Minibinder design against an Oceanospirillaceae UPF0033 domain-containing protein

The binder covers a short loop and an adjoining helical face of this UPF0033 domain-containing protein from Oceanospirillaceae. The surface mixes hydrophobic side chains with charged ones, mostly lysines. All structures and binding outcomes here come from computation rather than experiment.

Target sequence: MTSSLCHHPSPGLYSSPKTHKASVVSVQQEDKILDMTGVACPMPLLKTKLTLKGLDAGQILKVIATDSGSWRDIPKFVGNSSHRLVEQREDAGEYLFWIERGEG

Starting binder, 91 residues: DIEIIYKLLIKLYKQVEKNPEIPGAEDLAEVLEIILEQMEKNGDKLSVQTIKQTLEFMLEILEETEEESPEIEEIKKLVEKIMEAVDKLKN

Predicted structure:
């Protein structure tokens, strides 16, 4: 309890390092990629929902979006579903989501 | 005029609700609920391109069904009619 005083959390660190070094095969493995770059709300959310229904339980969907609404809408949808948000990153103006198809 | 598109989308939503046993009807209804809500809240913010992409998405859902019925064809025709109306808005 003797830690530093209150600080704003740094969003860059909650995406934990999953490997010691990123290379061609050390990143998240996805079974399908949904590229929604340049696509406005609500289409990234709608296509994420439908594409997940076409996957088997345990499969991973990678979603790439640029619409700022997707940053909140996709995790909110996943959190209210049986699916699991494996990882969420922002990189060079793109929002990246890895979503595991739930049973349900 | 976007008001016409809105009214046609409401008509499409009602057609989908009448036919809940159609494969993909739940997905179509959800898509329509979201787009109609967006038009009601942010009509001037919602682009013609976004509306057209949504309609194309609904056709993809319908085309994935293996079932053919008069009800599915009626819904497809209404989606296509709305797409034609949206294309006229580019003037």
């Amino acid at each position: 309890m003797t830690s530093s005083l209150c600080h704003h959390p740094s969003p860059g660190l909650y995406s934990s390092p999953k490997t010691h070094k990123a290379s061609v095969v050390s990143v998240q493995q996805e079974d399908k990629i949904l590229d929604m770059t340049g696509v406005a709300c609500p289409m990234p959310l709608l296509k994420t929902k439908l594409t997940l229904k076409g996957l088997d339980a345990g499969q991973i969907l990678k979603v790439i979006a640029t619409d700022s609404g997707s940053w909140r809408d996709i995790p909110k949808f996943v959190g209210n579903s049986s699916h699991r948000l494996v990882e969420q990153r922002e990189d060079a103006g793109e929002y990246l989501f890895w979503i595991e198809r739930g049973e349900g | 005029d976007i008001e016409i598109i809105y009214k046609l989308l409401i008509k499409l939503y009602k057609q989908v609700e009448k036919n809940p046993e159609i494969p993909g009807a739940e997905d179509l209804a959800e898509v329509l609920e979201i787009i109609l809500e967006q038009m009601e809240k942010n009509g001037d913010k919602l682009s013609v391109q976004t509306i057209k992409q949504t309609l194309e998405f609904m056709l993809e859902i319908l085309e994935e069904t293996e079932e053919e019925s008069p009800e599915i064809e009626e819904i497809k025709k209404l989606v296509e009619k709305i797409m034609e109306a949206v294309d006229k808005l580019k003037n």

The starting design, the first running best, has no reliably modelled position on the target. Residues belong to the binder unless marked as the target's.

The first variant combines Gln53→Met in helix 3 with Lys76→Arg and Ile82→Ala in helix 4, none with known contacts. The predicted effect on binding is about neutral. Placement stays uncertain, and the starting design is kept.

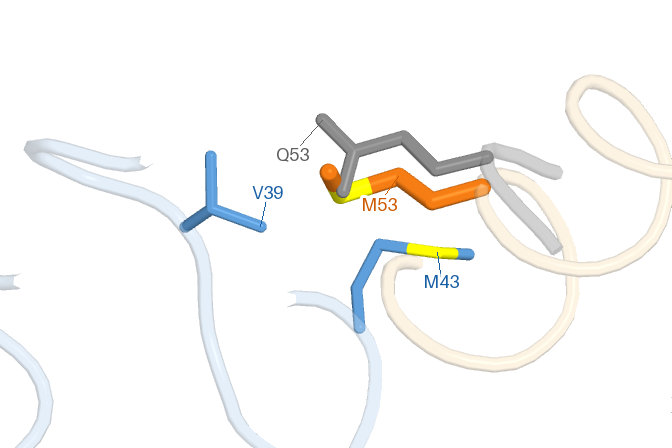
Gln53→Met with target Val39 and Met43, showing the old side chain in gray, the new in orange and target residues in blue. Only one of the repeated predictions is pictured each time, with dashes for its possible hydrogen bonds; the discussion ignores those that don't recur across predictions.

Next, Leu46→Ile in a loop joins Gln53→Lys and Thr54→Ser in helix 3. The modelled bond with the target is weaker than in the running best. Without a settled position, contacts cannot explain why.

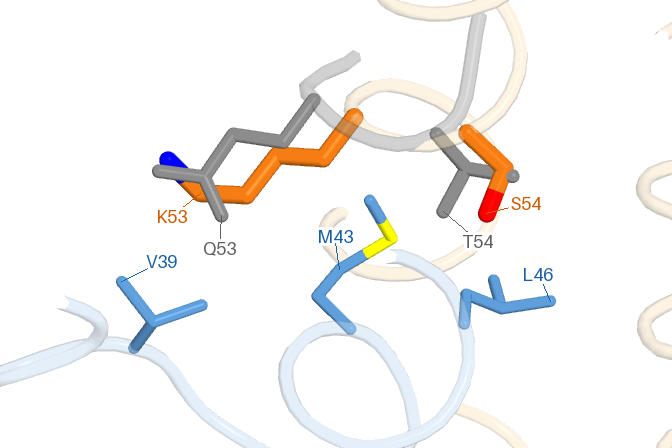
Thr54→Ser and Gln53→Lys with target Val39, Met43 and Leu46.

Glu30→Gln and Val31→Gly in helix 2 accompany Ile61→Val in helix 3. Together they leave the predicted hold looser. Placement remains unresolved, though glycine may destabilize the helix.

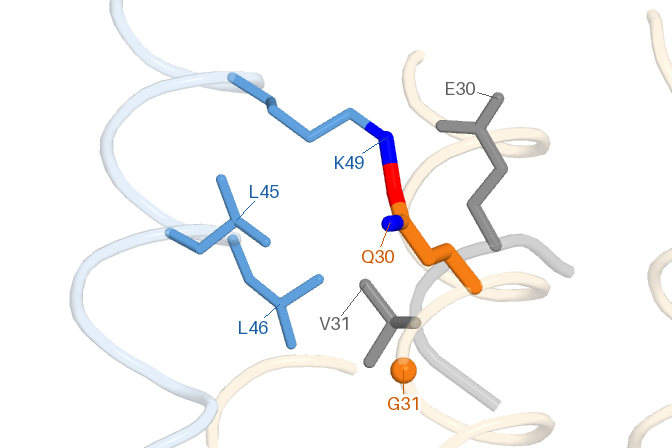
Glu30→Gln and Val31→Gly with target Leu45, Leu46 and Lys49.

Leu46→Val shortens the loop side chain, and Glu60→Arg reverses a charge in helix 3. Computed affinity is lower than the running best's. No dependable contacts emerge, but added positive charge may suit this lysine-rich surface poorly.

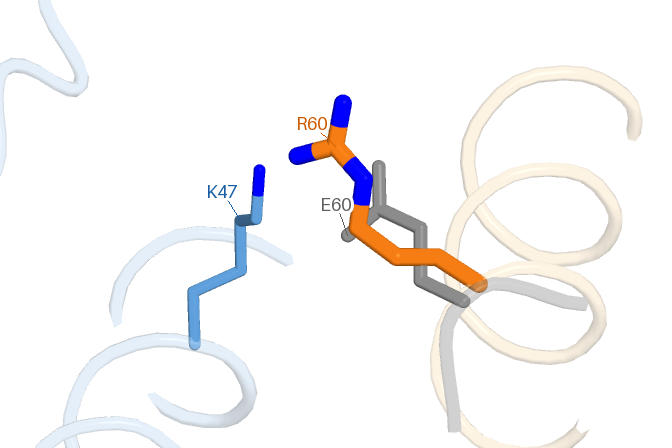
Glu60→Arg with target Lys47.

Another variant has Asp27→Glu in helix 2, plus Gln53→Arg and Ile61→Glu. It is expected to attach less firmly. The interface is still too uncertain to supply a reason.

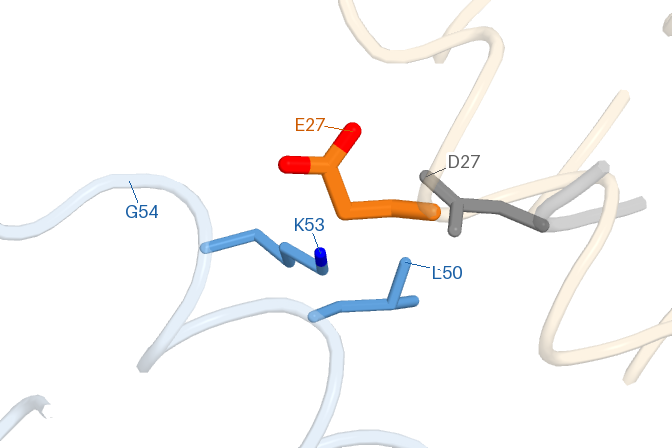
Asp27→Glu with target Leu50, Lys53 and Gly54.

Gln53→Met and Thr54→Ile make helix 3 more hydrophobic. This variant is predicted to associate about as readily as the running best. It too lacks a defined position, so the starting design stays.

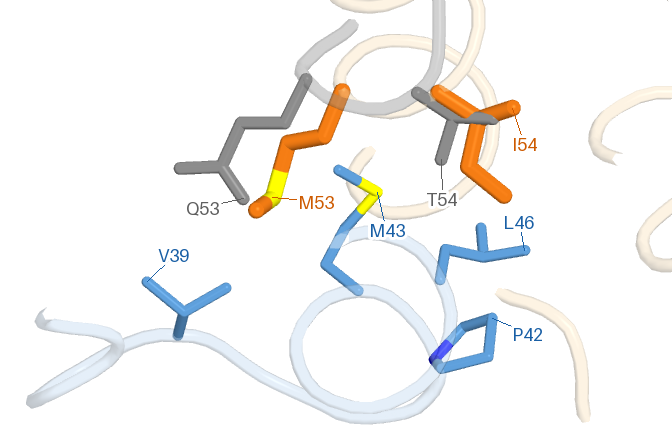
Thr54→Ile and Gln53→Met with target Val39, Pro42, Met43 and Leu46.

Glu30→Asp, Thr54→Val and Leu78→Met, in helices 2, 3 and 4, again replace residues without known partners. Predicted binding improves, and this becomes the running best. A defined interface appears: Asp30 forms salt bridges with target Lys49 and Lys53, Val54 rests against target Leu46, and Met78 makes no lasting contact. Charge pairing beside hydrophobic packing plausibly anchors the binder, although no swap is tested alone.

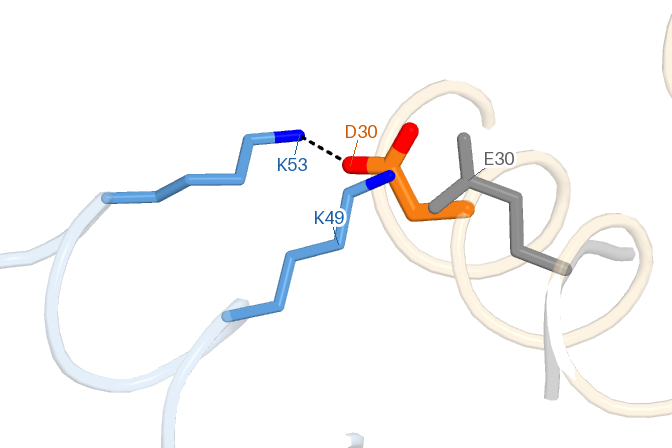
Glu30→Asp with target Lys49 and Lys53.

Lys41→Arg changes a helix 2 residue lying near the like-charged target Lys76, while Phe57→Leu replaces a helix 3 ring touching target Met43, Lys47 and Leu50. The modelled bond is stronger, and both swaps carry forward. Arg41 has no consistent partner, Leu57 sits against target Leu46 and Leu50, and Ile34 now meets target Pro42. Reduced repulsion, a closer hydrophobic fit or both may be responsible.

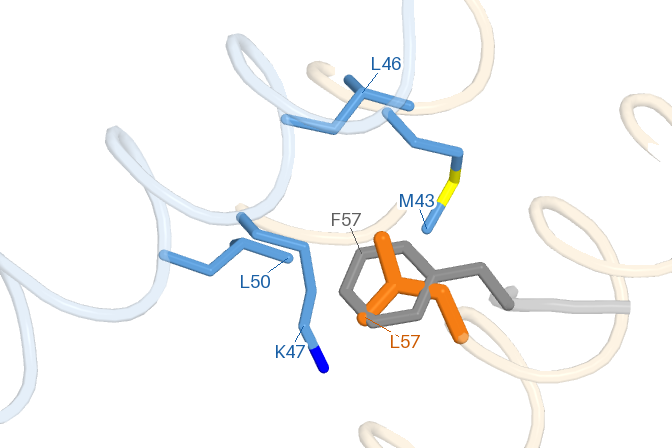
Phe57→Leu with target Met43, Leu46, Lys47 and Leu50.

Val31→Leu, Gln38→Phe and Leu46→Tyr each add bulk. Val31 rests on target Leu46, Gln38 grazes target Cys41, and the binder's Leu46 brushes target Cys41 and Pro42. The predicted hold is far looser. The binder loses its defined position, perhaps through crowding.

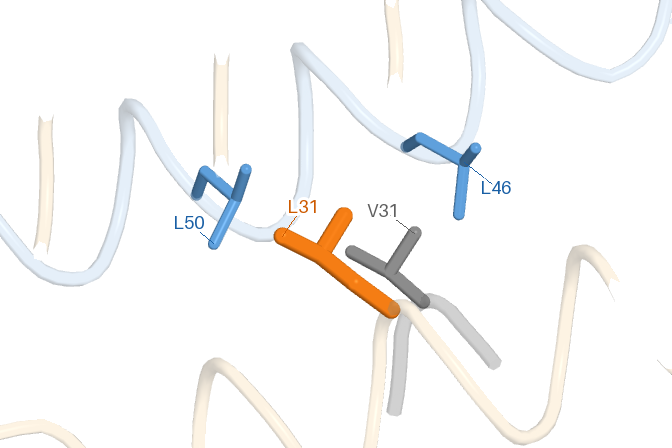
Val31→Leu with target Leu46 and Leu50.

Val31→Trp, Ile34→Ala and Gln53→Met alter residues touching target Leu46, target Pro42 and Leu46, and target Met43, respectively. Computed affinity is far lower. No reliable placement survives; tryptophan may be too large, while alanine probably gives up useful packing.

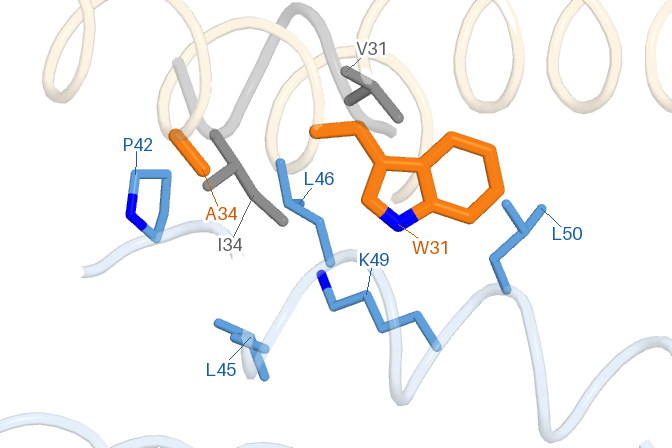
Val31→Trp and Ile34→Ala with target Pro42, Leu45, Leu46, Lys49 and Leu50.

Glu26→Leu, Thr50→Ile and Ile61→Val come together. Glu26 skims target Lys53, Thr50 lightly meets target Ala40, Cys41 and Pro42, and Ile61 lies against target Leu50. The variant is expected to attach less firmly. Ile50 settles against target Ala40, but Leu26 has no regular partner and Val61 hardly reaches target Leu50. Losing packing and a negative charge may outweigh the new contact.

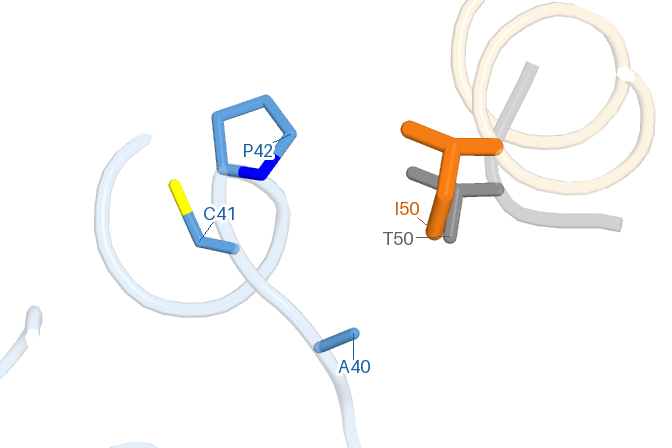
Thr50→Ile with target Ala40, Cys41 and Pro42.

Val31→Phe and Leu57→Trp replace residues that both touch target Leu46, with Leu57 also meeting target Leu50. Association is predicted to be far less favorable. The interface becomes undefined, suggesting too little room for one or both rings.

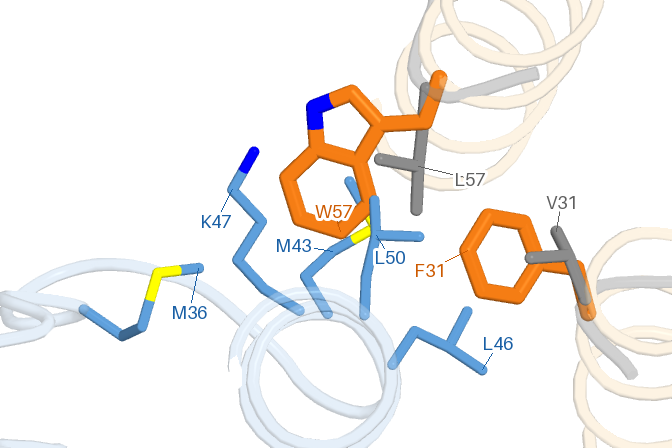
Leu57→Trp and Val31→Phe with target Met36, Met43, Leu46, Lys47 and Leu50.

Ile35→Thr and Gln38→Ala shrink helix 2 residues that graze target Pro42 and Cys41, respectively. The computed effect on binding is an improvement, giving a new running best. Thr35 brushes target Pro42 and Leu46. Ala38 and the binder's Leu46 now nestle against target Pro42, Ile34 loses that contact, and Arg41 gains a salt bridge with target Asp73. Smaller side chains may let the helix seat closer to the target's loop.

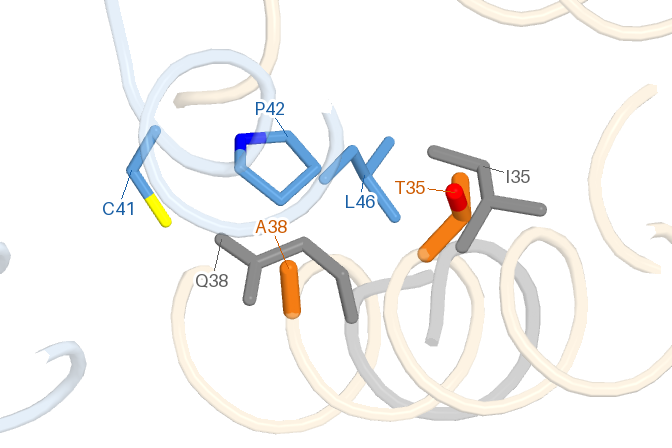
Gln38→Ala and Ile35→Thr with target Cys41, Pro42 and Leu46.

Ile34→Trp, Thr35→Leu and Ile61→Phe enlarge three side chains. Ile34 lies against target Leu45 and Leu46, Thr35 skims target Pro42 and Leu46, and Ile61 now only grazes target Leu50. The modelled bond is far weaker. Placement becomes uncertain, again consistent with crowding.

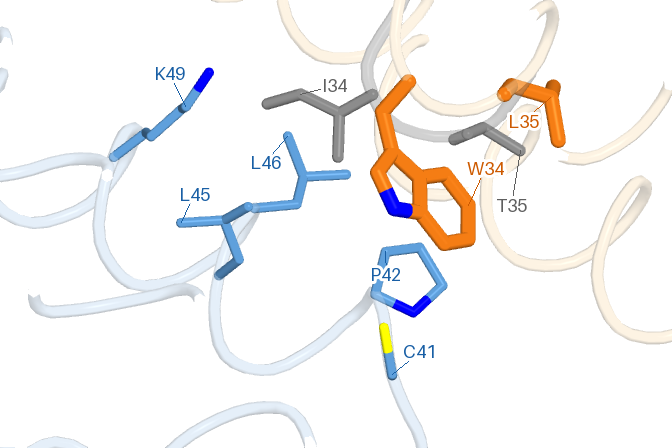
Ile34→Trp and Thr35→Leu with target Cys41, Pro42, Leu45, Leu46 and Lys49.

Asp27→Asn neutralizes a residue that touches target Leu50 and forms a salt bridge with target Lys53. It comes with Glu40→Arg in helix 2 and Met83→Arg in helix 4, neither position in steady contact. The predicted hold is tighter, and all three are kept. Asn27 still meets target Leu50 and now hydrogen-bonds to target Lys53, while neither arginine engages the target. A charge at 27 seems dispensable, but the contacts do not explain the gain.

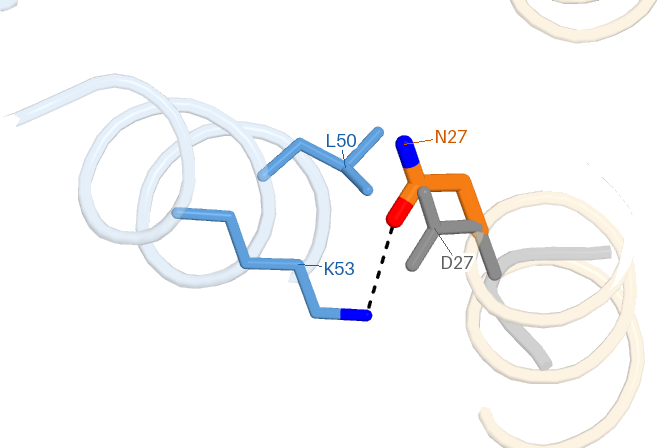
Asp27→Asn with target Leu50 and Lys53.

Asp30→Asn neutralizes the partner of target Lys49 and Lys53, alongside Leu46→Ile and Gln53→Met at residues touching target Pro42 and Met43, respectively. Computed affinity is far lower. Asn30 still lies against target Lys49, but both salt bridges vanish. Ile46 only brushes target Cys41 and Pro42, while Met53 touches target Val39 and Met43. Lost charge pairing is a likely cause, possibly compounded by poorer loop packing.

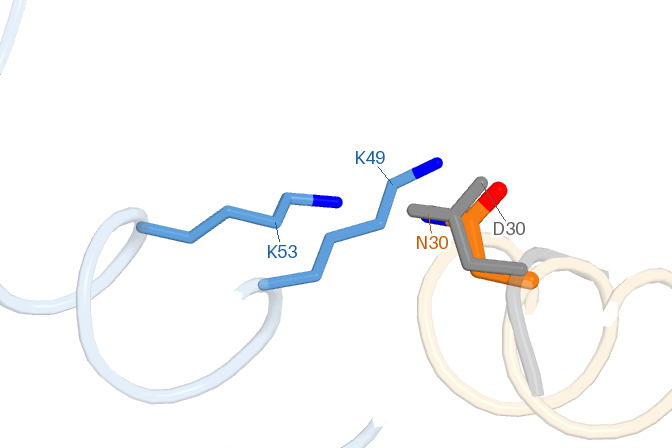
Asp30→Asn with target Lys49 and Lys53.

Leu46→Met changes the loop residue resting on target Pro42, while Gln49→Arg and Ile51→Leu alter helix 3 positions with no lasting target contact. The variant is expected to attach more firmly and becomes the running best. Met46 keeps the proline contact, and Arg49 and Leu51 gain no steady partners. Flexible methionine may fit the proline better, though the contacts do not account for the difference.

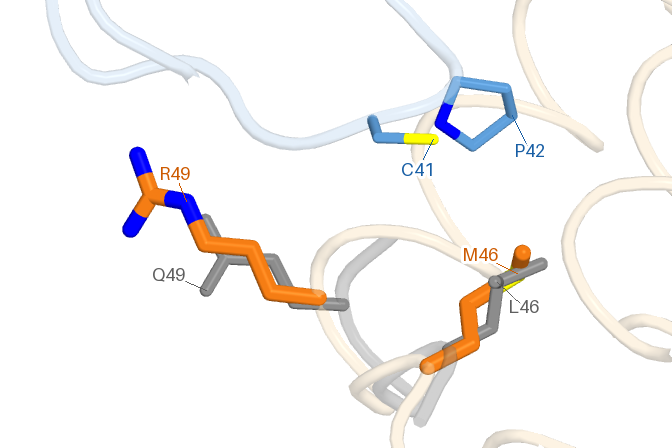
Leu46→Met and Gln49→Arg with target Cys41 and Pro42.

That variant is the best overall, with a confidently modelled interface and far better predicted binding than the start. It carries Asp27→Asn, Glu30→Asp, Ile35→Thr, Gln38→Ala, Glu40→Arg, Lys41→Arg, Leu46→Met, Gln49→Arg, Ile51→Leu, Thr54→Val, Phe57→Leu, Leu78→Met and Met83→Arg.

Final sequence: DIEIIYKLLIKLYKQVEKNPEIPGAENLADVLEITLEAMRRNGDKMSVRTLKQVLELMLEILEETEEESPEIEEIKKMVEKIREAVDKLKN

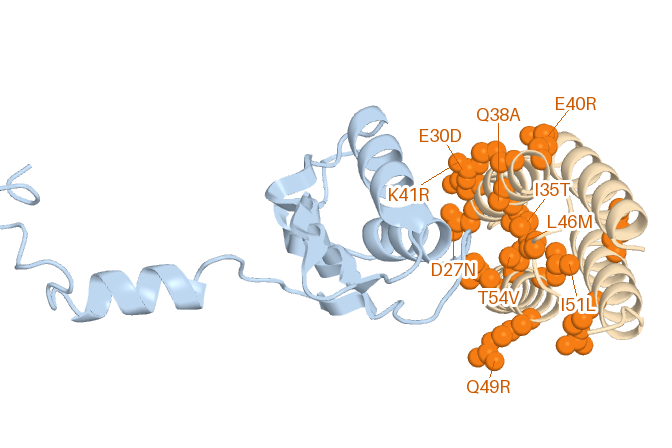
The final complex, with the target in pale blue, the binder in pale orange and side chains differing from the start as orange spheres.

The predictions favor a compact hydrophobic center flanked by charge pairs. Val31, Ile34 and Leu57 surround target Leu46, with Ile34 also reaching target Leu45, and Leu57 reaching target Lys47 and Leu50. Small Ala38 and flexible Met46 meet target Pro42, and Gln53 lies against target Met43. At one edge, acidic Asp30 pairs with target Lys49 and Lys53, supported by a hydrogen bond from Asn27 to the latter. At the other, basic Arg41 pairs with target Asp73.

The predictions disfavor aromatic rings at binder positions 31, 34, 38, 46, 57 and 61, loss of the charge at 30, trimming of Val31, Ile34 or Ile61, and isoleucine or valine at 46. Since every variant combines swaps, these preferences are inferred from patterns rather than established one residue at a time.